# Substitutions in a minibinder against a LytTR family regulator

The target was a LytTR family transcriptional regulator from *Dyella tabacisoli*, possibly a single domain of it.

Target sequence: MCSQTPVALDQVDWLETQSNYLALHIGDATFLICQIIKAFETQLDPRQFARVHRRAMVSLYNIQDLKPRINGDAELRLRTGQVVRVSRSY

Starting 66-residue minibinder: MSIKEKAEEMKNQAEEELKKDPDDPLLLIFLKIFEKLLNEEYKKSMSKEEIEEFFEYFEEYLEEKQ

Predicted starting complex, target first:
Amino acid sequence: MCSQTPVALDQVDWLETQSNYLALHIGDATFLICQIIKAFETQLDPRQFARVHRRAMVSLYNIQDLKPRINGDAELRLRTGQVVRVSRSY
Amino acid sequence: MSIKEKAEEMKNQAEEELKKDPDDPLLLIFLKIFEKLLNEEYKKSMSKEEIEEFFEYFEEYLEEKQ
């Protein structure tokens, strides 16, 4: 049974799929909800969040830098310490 | 051109491309990074060489879209 803990969406730093749940990361805390990322994406402000991976979205406020890779991919570094691979066409 | 001048020019280019493709997540990320460059928030996270590589990546992206 999934948690229904209320989460302020504008405080989410980044999110990712974990098994059958969507993990919402806020600082050092993680909240699991029962939603698929595609459906949850429609609830987020597209000016604040970007879908960078089929399994991940990031808050634009959480972006530290983007470092290019030779094959047209890049590494998106987050202020919270994660590194996410992105491609030109996701 | 200075880093800030290039960032401003490229930010304008990204804004124009976003009008054509409003949901492109990479354009949104580019815009955010250009904003950081213009506000000098990048000084401790990116070297000059990394910034120049980022500019080249953006230019290649625009060529690929066109």

The site combined a hydrophobic surface, including target L60, I63, L66 and L76, with the charged target residues D65, K67 and R88. The binder engaged it mainly through helices 2 and 4. All structures and binding outcomes described here came from computation rather than measurement. Each variant carried substitutions in the current lead, the best binder up to that point.

## L26T

Binder L26, in helix 2, rested against target R88. Replacing it with threonine made the modelled interaction far weaker, and no reliable complex was predicted. A short, polar, β-branched side chain may have suited neither the helix nor the packing.

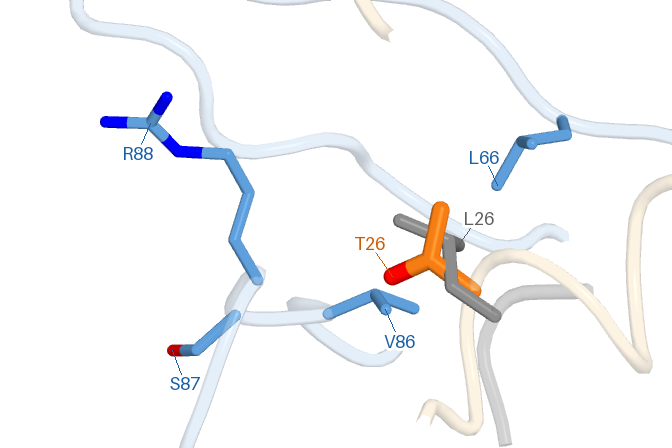
L26T, with the old side chain in gray, the new one in orange, and target L66, V86, S87 and R88 in blue. These views use one predicted model apiece and draw its polar contacts as dashes; the text counts only contacts that most of the models share.

## L26I and E60L

Isoleucine replaced the same leucine, while leucine replaced binder E60, a helix 4 salt-bridge partner of target R88. Computed binding fell sharply, leaving the binder's placement uncertain. Either β-branching at position 26 or the missing charge pair could have been responsible.

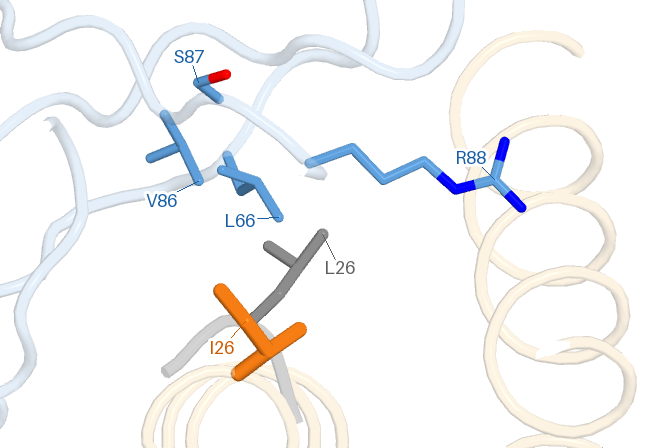
L26I beside target L66, V86, S87 and R88.

## K32R

Binder K32, in helix 2, lay against target L60 and Y61. With arginine there, the modelled interaction grew stronger, and this variant became the current lead. R32 touched target L60 and I63 and hydrogen-bonded to the L60 backbone. That bond from the guanidinium group plausibly outweighed the proximity of the positive target R79.

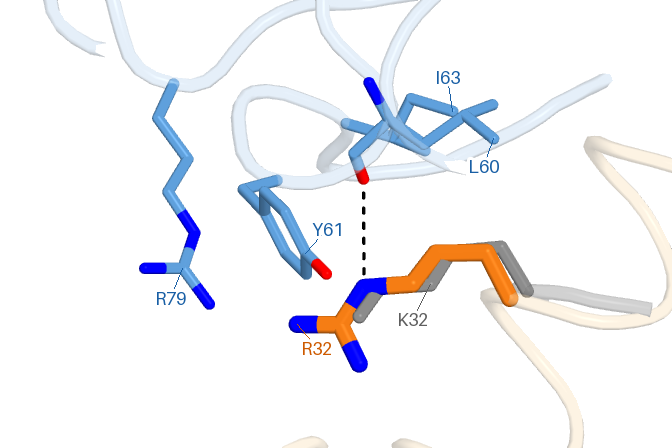
K32R with target L60, Y61, I63 and R79.

## R32D and K65A

Aspartate replaced the backbone-bonding R32, and alanine replaced binder K65, a helix 4 residue without a persistent target contact. By the model, the variant was far less likely to bind, and it had no dependable pose. Aspartate's short reach and inability to donate that hydrogen bond offered a likely explanation, although K65A was not tested separately.

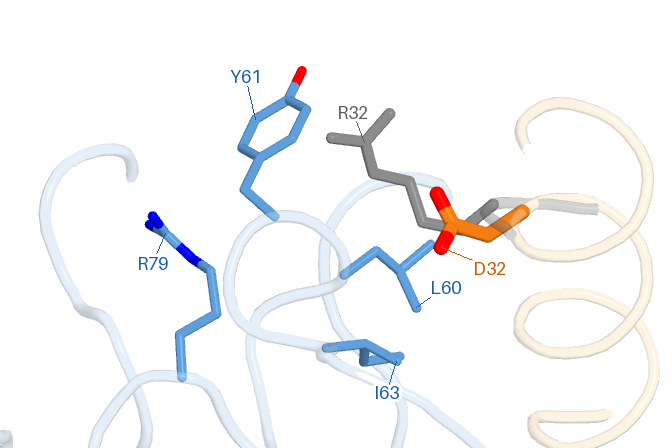
R32D with target L60, Y61, I63 and R79.

## I29K and E41Q

Binder I29, in helix 2, nestled among target I63, L66, L76 and V86, while E41 in helix 3 paired with target R79. Changing them to lysine and glutamine greatly reduced computed binding. No convincing complex emerged, probably because burying a charge among hydrophobic residues is costly, though removing the salt bridge may have contributed.

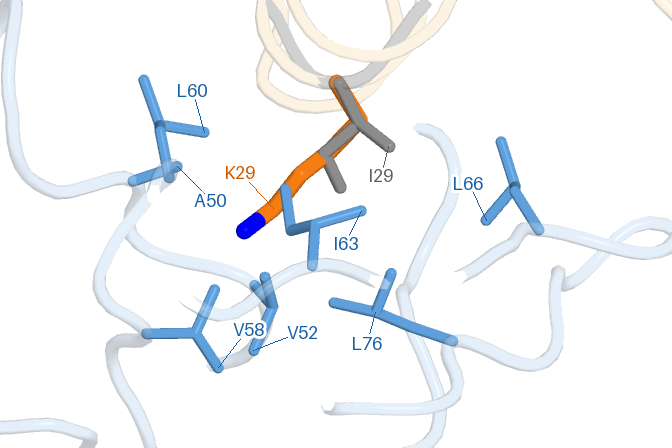
I29K, overlaid on the earlier design's pose, among target residues including L60, I63, L66 and L76.

## F30L and E41Y

Leucine replaced binder F30, which contacted target L66 from helix 2, and tyrosine replaced E41, the partner of target R79. The modelled interaction became much weaker, with no well-defined binding arrangement. The lost aromatic packing, the lost charge pair or both may have mattered.

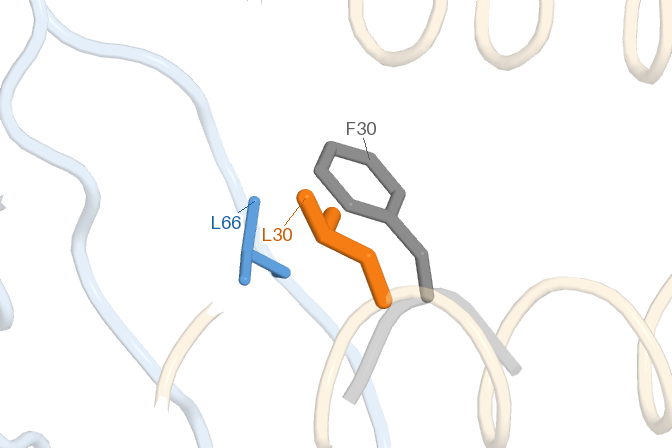
F30L next to target L66.

## L28M, I33V and Y57A

In binder helix 2, L28 touched target L60, and I33 touched target I63, D65 and L66. In helix 4, Y57 covered target L66, K67 and P68. Substituting methionine, valine and alanine, respectively, sent computed binding steeply down. The binder could not be placed reliably, perhaps because two side chains around target L66 had shrunk at once.

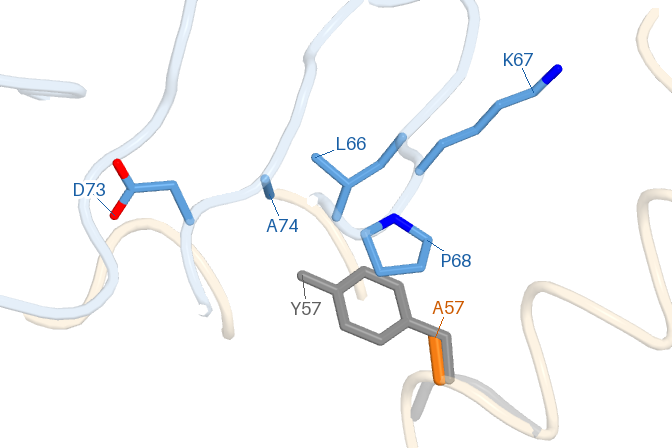
Y57A, overlaid on the earlier design's pose, with target L66, K67, P68, D73 and A74.

## D24K, P25A and Y57F

Binder loop residue D24 grazed target R88, P25 in helix 2 touched target V86, and Y57 lay over target L66 to P68. With lysine, alanine and phenylalanine in their places, the design was more likely to bind by the model, and all three were carried forward.

K24 hydrogen-bonded to the target R88 backbone and leaned on target Y90. A25 contacted target V52 and formed a backbone-to-backbone hydrogen bond with Y90, plausibly using the amide hydrogen that proline lacks. F57 additionally reached target A74, while binder E64 lost its salt bridge to R88. The new backbone bonds may have driven the gain, but this variant did not separate the substitutions.

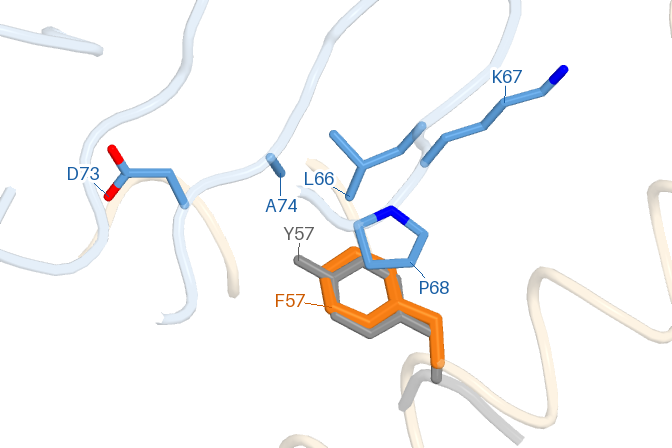
Y57F with target L66, K67, P68, D73 and A74.

## M46K

Binder M46 sat in a loop against target D65. Computed binding went up when it became lysine, giving a new lead. K46 formed a salt bridge with D65, apparently a better match for the carboxylate than methionine despite the nearby target R77.

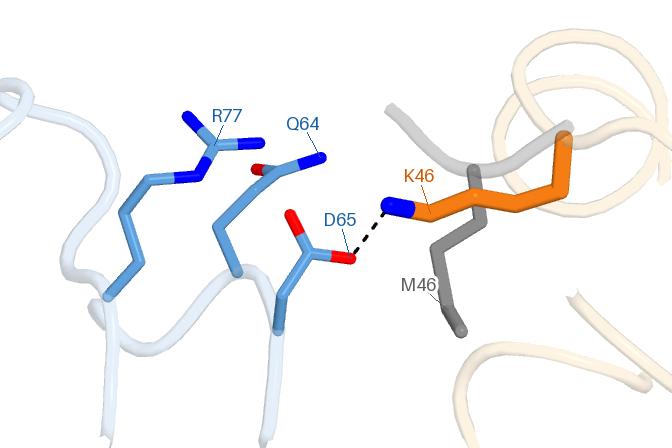
M46K near target Q64, D65 and R77.

## F54L

Binder F54, in helix 4, contacted target L66. Leucine left the modelled interaction essentially unchanged and was not adopted. L54 still reached L66, suggesting that this hydrophobic contact did not require a ring.

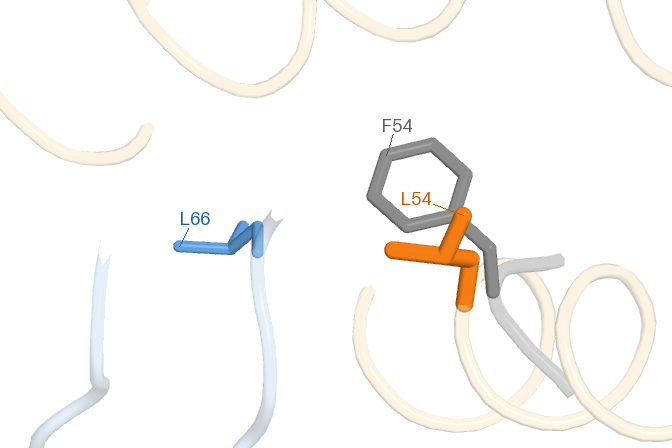
F54L beside target L66.

## K24Q

Glutamine replaced binder K24, which engaged target Y90 and the backbone of target R88. Computed binding went down, so lysine stayed. Q24 only brushed those residues and lacked the hydrogen bond, suggesting that lysine's reach and charge helped secure the loop.

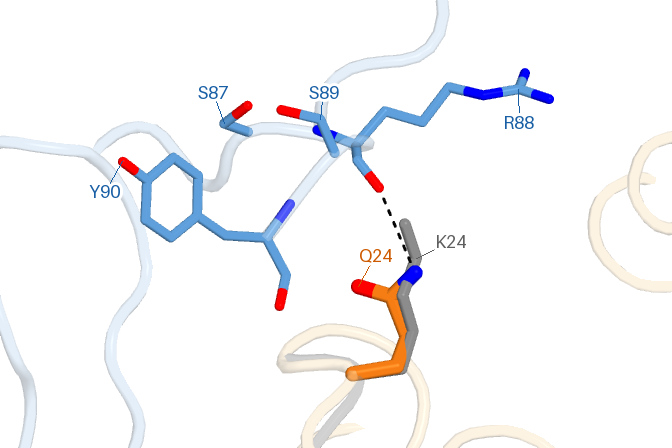
K24Q with target S87, R88, S89 and Y90.

## F57L

Binder F57 spanned target L66, K67, P68 and A74. The leucine variant was less likely to bind, by the model. L57 kept all of these contacts except A74. Its short, branched shape may have fitted this strand less well, although the lost contact alone need not have been the cause.

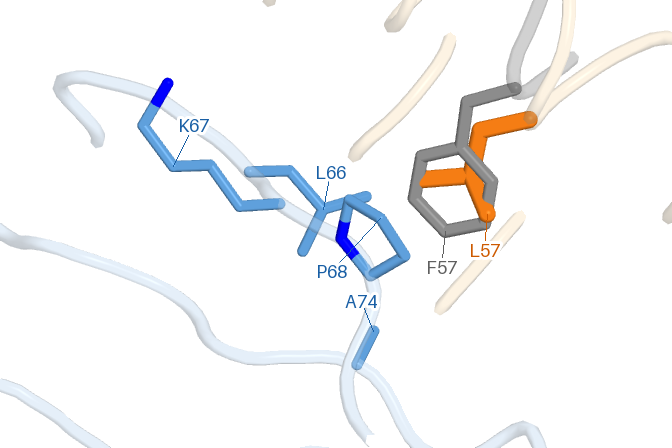
F57L against target L66, K67, P68 and A74.

## L26M

In the current lead, binder L26 touched target L66 and V86. Computed binding held about level with methionine, and leucine was retained. M26 kept both contacts and added target A74, consistent with a position that accepted hydrophobic side chains without β-branching.

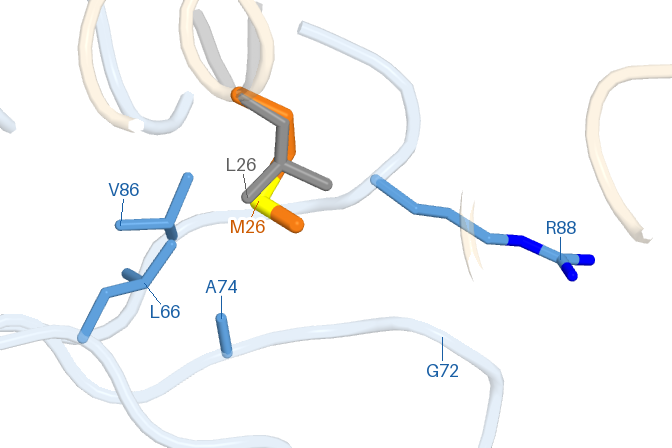
L26M among target L66, G72, A74, V86 and R88.

## I29M and F30M

Methionines replaced binder I29, seated in the hydrophobic patch, and F30, on target L66. The modelled interaction weakened. M29 gained target V58 and L60 but lost V86, while M30 scarcely reached L66. Flexible chains may have packed less snugly here, though neither substitution could be singled out.

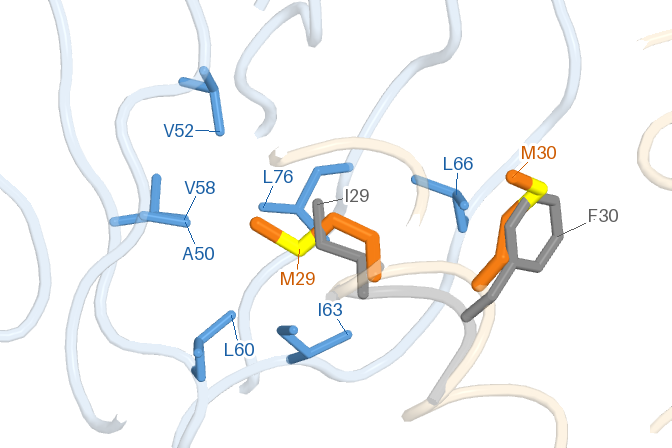
I29M and F30M with target residues including V58, L60, I63, L66 and L76.

## D23T and F57M

Threonine replaced binder loop residue D23, which skimmed target Y90, and methionine replaced F57, on target L66, K67, P68 and A74. Computed binding rose, and both entered the current lead.

T23 remained marginal to the interface, and M57 made the same contacts that leucine had, so these contacts did not explain the gain. Elsewhere, binder K46 acquired a hydrogen bond to the target Q64 backbone, and binder L26 exchanged target L66 for R88.

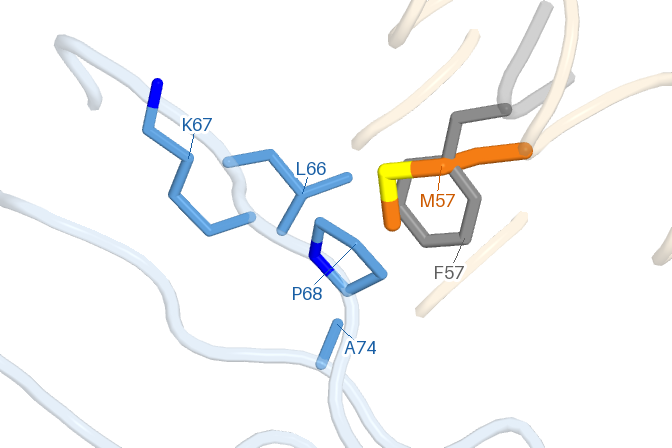
F57M against target L66, K67, P68 and A74.

## A25G

Binder A25 touched target V52 and shared a backbone hydrogen bond with target Y90. Glycine made the modelled interaction weaker. The hydrogen bond survived, but the V52 contact disappeared, as did that between binder L26 and target R88. Alanine's methyl group probably provided both packing and helix stability.

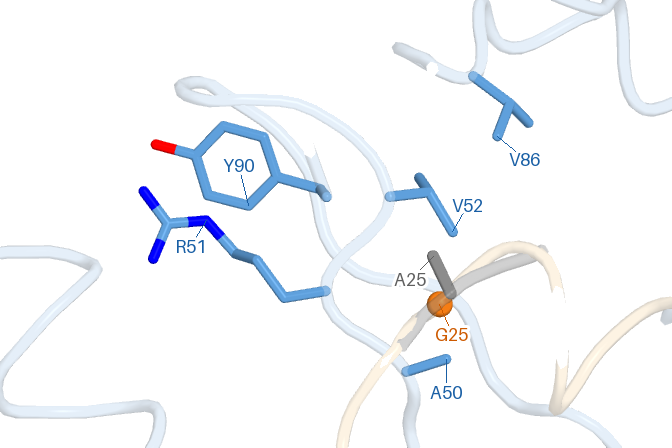
A25G near target A50, R51, V52, V86 and Y90.

## I33H

Binder I33 rested on target L66 in the current lead. With histidine, the design was far less likely to bind, by the model. H33 made only glancing contact with target Q64, and binder Y42 lost its hydrogen bond to the Q64 backbone. The polar ring seemed a poor replacement for an aliphatic group against L66.

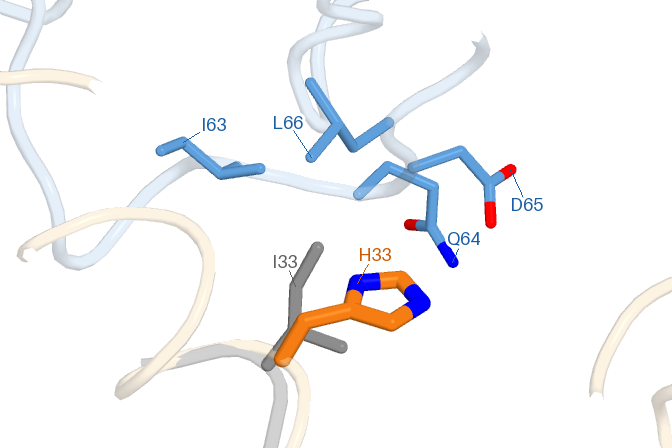
I33H with target I63, Q64, D65 and L66.

## The final design and the preferences of the site

The best design was the D23T and F57M variant, whose computed binding was far stronger than at the start. Relative to the starting binder, it carried D23T, D24K, P25A, K32R, M46K and Y57M.

Final sequence: MSIKEKAEEMKNQAEEELKKDPTKALLLIFLRIFEKLLNEEYKKSKSKEEIEEFFEMFEEYLEEKQ

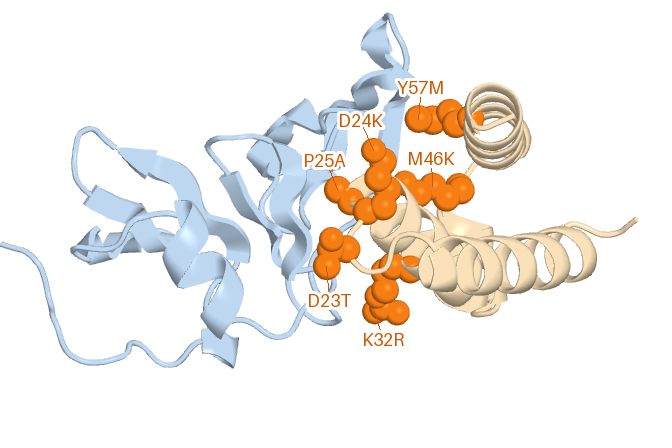
The final complex, with the target in pale blue, the binder in pale orange, and side chains that differ from the start as orange spheres.

The predictions favored a hydrophobic core in which binder I29, F30, I33, F54 and M57 surrounded target L66. Position 54 accepted phenylalanine or leucine, and position 26 leucine or methionine. At position 57, phenylalanine outperformed leucine, while methionine was favored alongside D23T but never tested alone.

Around that core, the predictions favored long, positive side chains: binder K24 and R32 bonded to the target backbone, and K46 paired with target D65. Alanine at position 25 combined a backbone hydrogen bond with a small hydrophobic contact. Acidic binder residues completed the rim, with E50 and E53 meeting target K67, and E64 meeting target R88.

The predictions disfavored glutamine at binder position 24, glycine at 25, threonine at 26 and histidine at 33. Less directly, combined substitutions argued against isoleucine at 26, lysine at 29, aspartate at 32, alanine at 57, and replacing F30 or E41.